User: My target is TusB, a sulfurtransferase complex subunit from Methylococcales.

Target sequence: MGVLHLVSRSPGESLALAQCLERAGASDAVLLLEGGVYAAIKDSVLAPKLAGSMQCVTIHALAPDLRARGIAAEEVIAGVVLIEYEGFVELSILHNPIISWS

Starting minibinder: SRISRAFSLLFALLKPIEDEELYEEYEEIKKEYKKSGEDDSEEIYKKLKKLIRDALKELLAEDGDSLREFFRNNAQ

Where is the site?

Advisor: It centers on a target helix carrying Tyr85, Glu86, Phe88, Val89, Glu90, Ser92 and Ile93, and extends onto neighboring strands and loops. All structures and binding effects here are predicted by computation, and none is measured.

User: What does R2N+G64E do to the binder?

Advisor: Arg2 only grazes target Ile93, as Gly64 does target Glu34. Predicted affinity is far lower. Asn2 rests on Ile93, Glu64 hydrogen-bonds to target Tyr85, and the binder shifts, losing several nonpolar contacts along helix 3. That may explain the drop, though neither replacement is isolated.

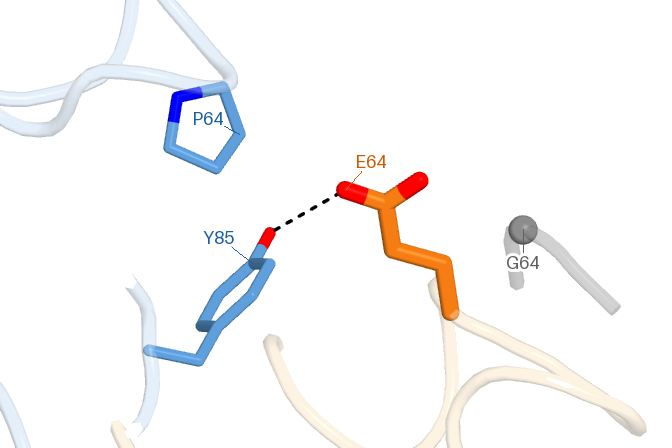
G64E near target Pro64 and Tyr85, with the old residue gray, the new one orange and target residues blue. The close-ups each come from a single predicted structure, whose polar contacts are dashed; a bond that most other predictions lack is treated as absent in the text.

User: And L56M+R68V?

Advisor: Leu56 touches target Phe88 and Val89, while Arg68 hydrogen-bonds to target Ser8 and lies against Arg9 and Ser102. The pair is expected to enhance affinity and becomes the parent sequence. Met56 keeps Val89, and Val68 fits against target Ser8, Leu33 and Glu34. Relieving repulsion from Arg9 plausibly helps, although Met56 may contribute.

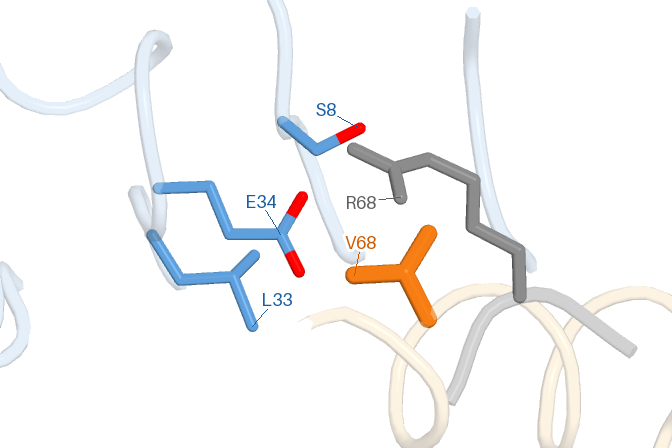
R68V with target Ser8, Leu33 and Glu34.

User: What about L60M+R72Q?

Advisor: Leu60 leans on target Tyr85, and Arg72 hydrogen-bonds to target Ser102. The mutant scores about level with the parent sequence, which stays. Met60 keeps Tyr85 and Gln72 moves to target Ser100, suggesting that the hydrogen bond is dispensable.

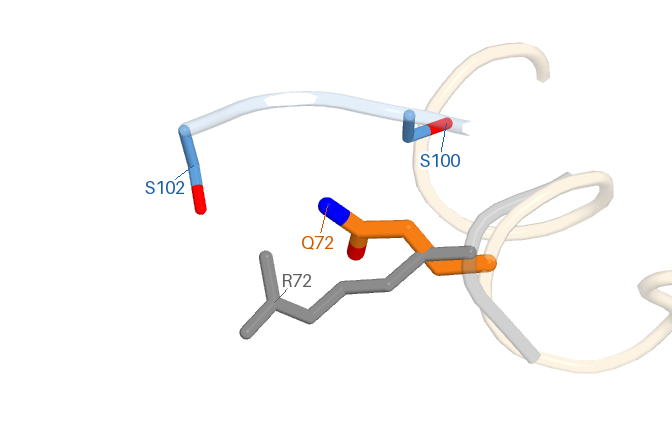
R72Q with target Ser100 and Ser102.

User: How does I52V+F71L fare?

Advisor: Ile52 covers target Val89 and Ile93, and Phe71 sits among target Leu6, Phe88 and Ile98. The calculation strongly disfavors this mutant. Val52 loses Ile93, while Leu71 retains its partners. Both side chains are smaller and probably fill the interface less fully.

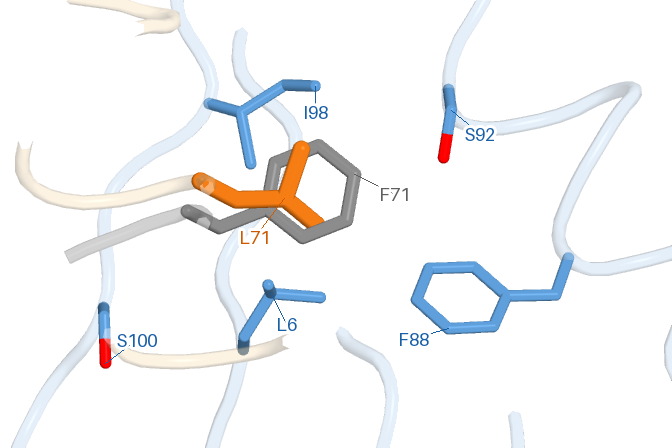
F71L with target Leu6, Phe88, Ser92, Ile98 and Ser100.

User: And F71H alone?

Advisor: Phe71 starts in that same nonpolar patch. Histidine scores far below it. The new ring reaches the same residues, so the patch seems to need both bulk and hydrophobicity, which a smaller, polar ring supplies poorly.

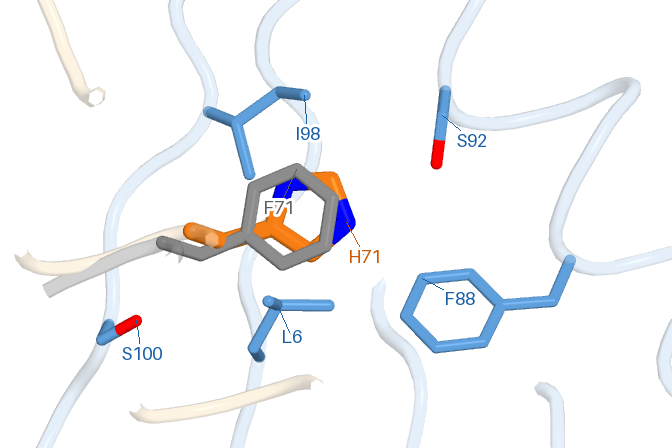
F71H with target Leu6, Phe88, Ser92, Ile98 and Ser100.

User: What happens with D65G?

Advisor: Asp65, in a binder loop, lies near the likewise negative target Glu34. The replacement is computed to be favorable and joins the parent sequence. Gly65 makes no lasting contact, but binder Ser66 now hydrogen-bonds to Glu34 and binder Arg72 touches target Ser100. Removing the repulsion may let the loop settle.

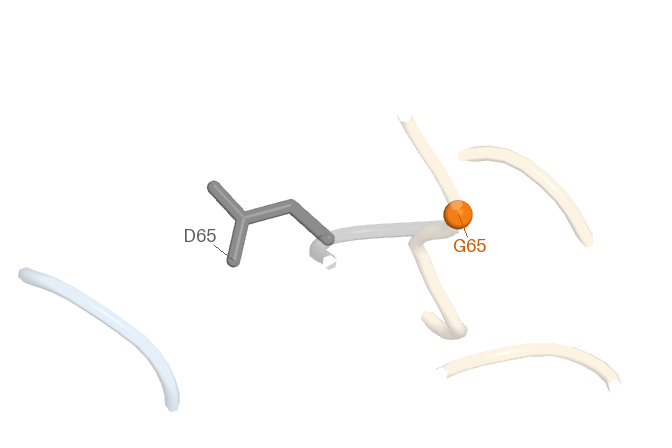
D65G, with no target residue near enough to draw.

User: And E42K?

Advisor: Glu42, on helix 3, has no stable target partner. Predicted affinity is essentially unchanged, so Glu42 stays. Lys42 finds no partner either, which probably explains why reversing the charge matters little.

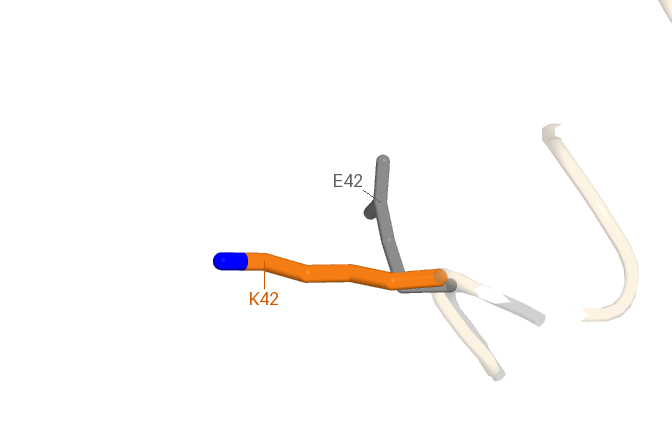
E42K, with no target residue in drawing range.

User: What does Y45M do?

Advisor: Tyr45 hydrogen-bonds to target Glu90 and rests against Ile93. The calculation shows no clear preference, and tyrosine remains. Met45 merely brushes Ile93, so the tyrosine's contacts appear to add little.

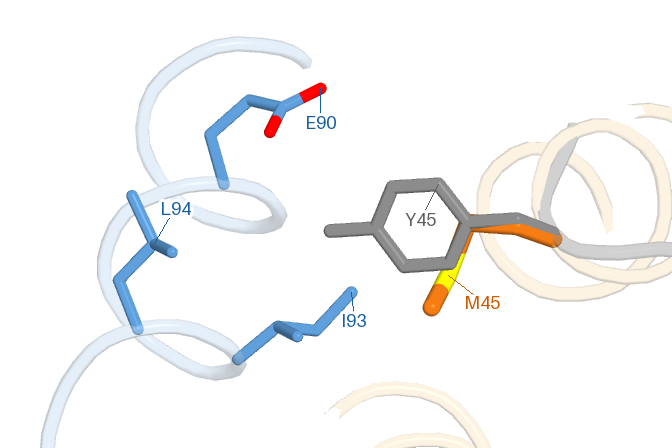
Y45M with target Glu90, Ile93 and Leu94.

User: How about L9F+M56Q?

Advisor: Leu9, on helix 1, meets target Ser92, and Met56 now lies over target Phe88 and Val89. This pair is expected to reduce affinity sharply. Phe9 keeps Ser92, but Gln56 only skims the target helix. A polar amide likely suits that greasy surface poorly, though the bulkier Phe9 could share the blame.

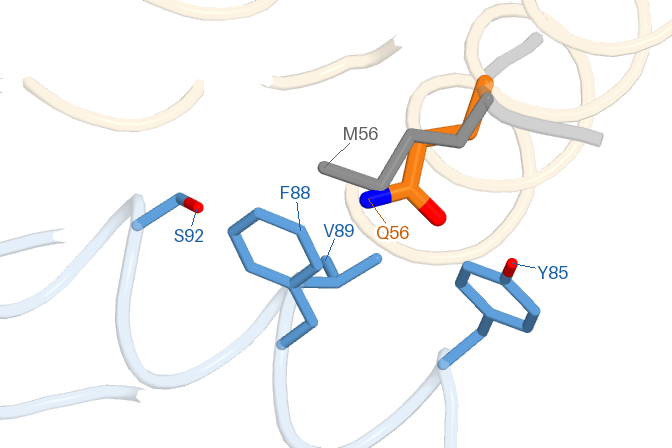
M56Q with target Tyr85, Phe88, Val89 and Ser92.

User: And R53A+L60R?

Advisor: Arg53 forms a salt bridge with target Glu86, and Leu60 contacts target Tyr85. The mutant scores about the same and is not kept. Ala53 touches both target residues without the bridge, while Arg60 hydrogen-bonds to Tyr85 and pairs with the target's Asp65. Gains and losses may cancel.

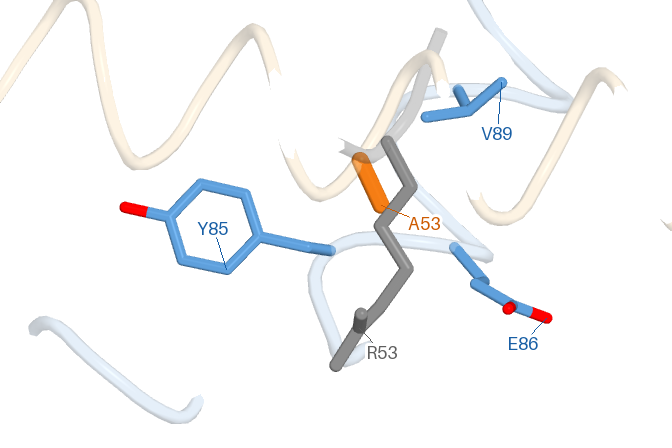
R53A with target Tyr85, Glu86 and Val89.

User: What comes of K49W+I52L?

Advisor: Lys49 touches target Val89 and bridges to Glu90, while Ile52 spans target Val89 and Ile93. The result is computed to be highly unfavorable. Leu52 keeps its partners and Trp49 lies on target Glu86 and Val89, but the salt bridges to both Glu90 and Glu86 vanish. Binder Met56 also loses target Phe88. The large ring or leucine's different branching may upset the fit of helix 3.

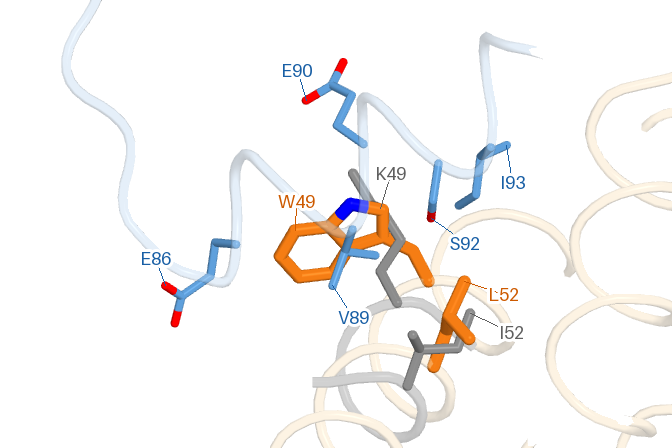
K49W+I52L with target Glu86, Val89, Glu90, Ser92 and Ile93.

User: And S66M?

Advisor: Ser66 makes the loop's hydrogen bond to target Glu34. With methionine, predicted affinity is much lower. Met66 holds no steady contact, which suggests that the small hydroxyl helps secure this loop.

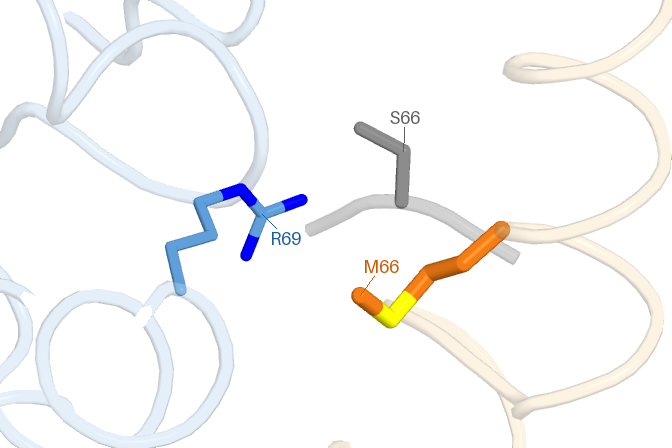
S66M with target Arg69.

User: What about K57I+A75P?

Advisor: Lys57 lies against target Tyr85, and Ala75, in the binder's tail, has no regular partner. The calculation favors this mutant, making it the parent sequence. Ile57 keeps Tyr85, Pro75 stays unengaged, and binder Gln76 gains target Ile98. Isoleucine may suit the aromatic ring better, or proline may steady the tail.

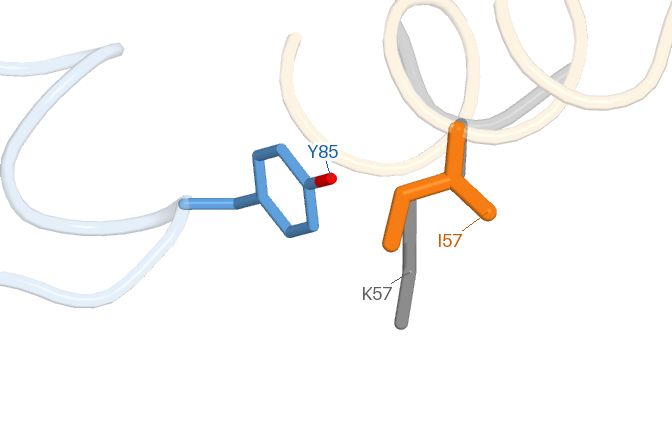
K57I with target Tyr85.

User: And I57L?

Advisor: Ile57 sits on target Tyr85. Leucine scores about equally, so isoleucine stays. Leu57 touches the same ring, suggesting that branching matters little here, and binder Gln76 loses target Ile98 without evident cost.

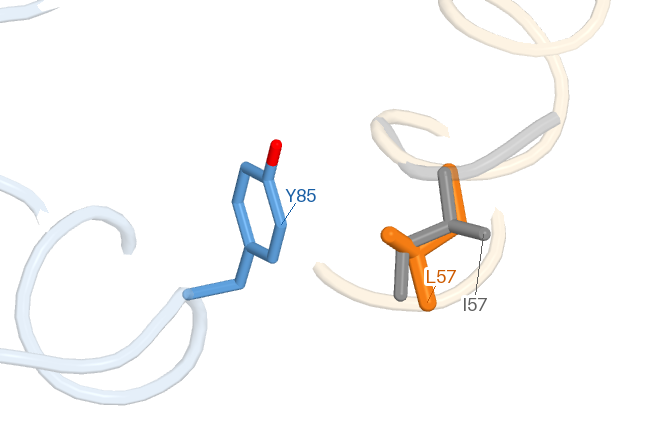
I57L with target Tyr85.

User: How does K49M+S66G compare?

Advisor: Lys49 pairs with target Glu90, and Ser66 with target Glu34. The mutant scores below the parent sequence. Met49 retains target Val89, but both polar links disappear, as does binder Tyr45's hydrogen bond to Glu90. Those losses probably account for the decline, in unknown shares.

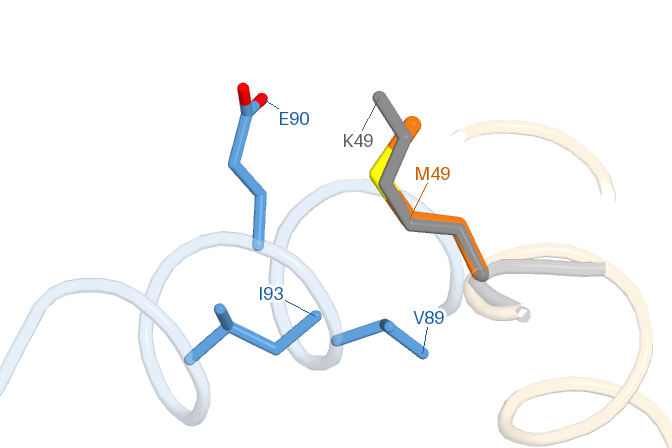
K49M with target Val89, Glu90 and Ile93.

User: What does R5L+S66I do?

Advisor: Arg5 hydrogen-bonds to the target backbone at Ser92, Ile93 and His95, and Ser66 to target Glu34. The combination is expected to reduce affinity greatly. Leu5 hardly reaches Ile93, and Ile66 has no stable partner. Neither side chain can hydrogen-bond, a likely cause, but since replacing Ser66 alone is already costly, Arg5's share is uncertain.

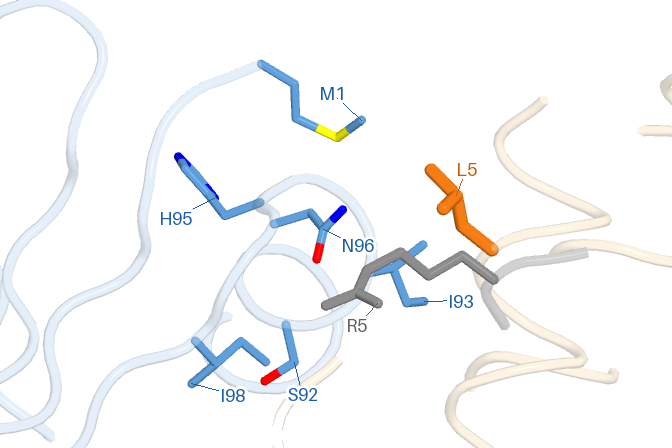
R5L with target residues including Ser92, Ile93, His95 and Asn96.

User: And I52W?

Advisor: Ile52 nestles against target Val89 and Ile93. Tryptophan is strongly disfavored by the calculation. Trp52 trades Ile93 for target Phe88 and Ser92, while binder Met56 loses Val89 and binder Ile57 loses target Tyr85. The ring seems too large, displacing its neighbors.

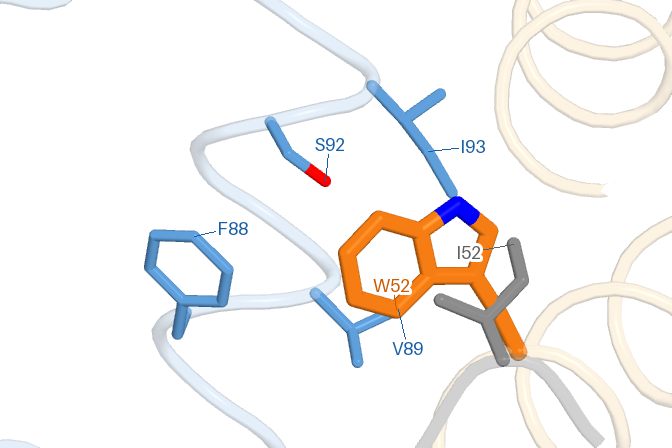
I52W with target Phe88, Val89, Ser92 and Ile93.

User: Which design comes out best?

Advisor: The one carrying L56M+K57I+D65G+R68V+A75P, with far higher predicted affinity than the start and a confidently modelled interface.

Final sequence: SRISRAFSLLFALLKPIEDEELYEEYEEIKKEYKKSGEDDSEEIYKKLKKLIRDAMIELLAEDGGSLVEFFRNNPQ

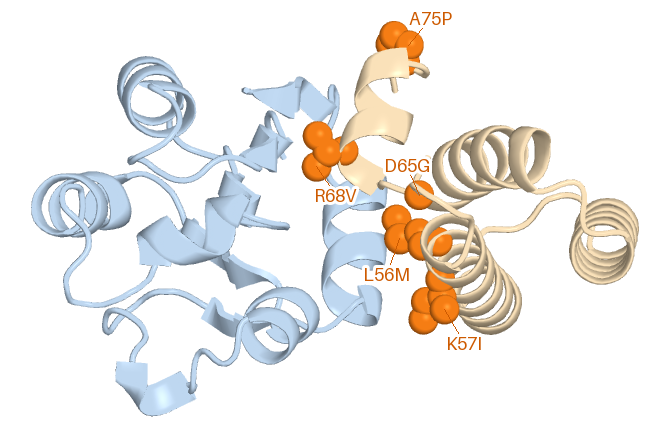
The final complex, with the target pale blue, the binder pale orange and side chains that differ from the start as orange spheres.

User: What does this target want from a binder?

Advisor: The predictions favor a closely fitted nonpolar center: binder Phe71 against target Leu6, Phe88 and Ile98, medium-sized Ile52 over target Val89 and Ile93, and probably hydrophobic side chains at binder positions 56 and 57. Near target Glu34, they favor glycine at binder position 65 and a hydrogen-bonding serine at 66. Paired replacements suggest, less firmly, a small uncharged residue at binder position 68, Arg5 for the target backbone, and Lys49 for target Glu90.

Binder positions 42, 45, 53, 60 and 72 tolerate the replacements tried. The calculations argue against like charges near target Glu34 and perhaps Arg9, a bulky ring at binder position 52, a smaller polar ring at 71, and loss of the hydroxyl at 66.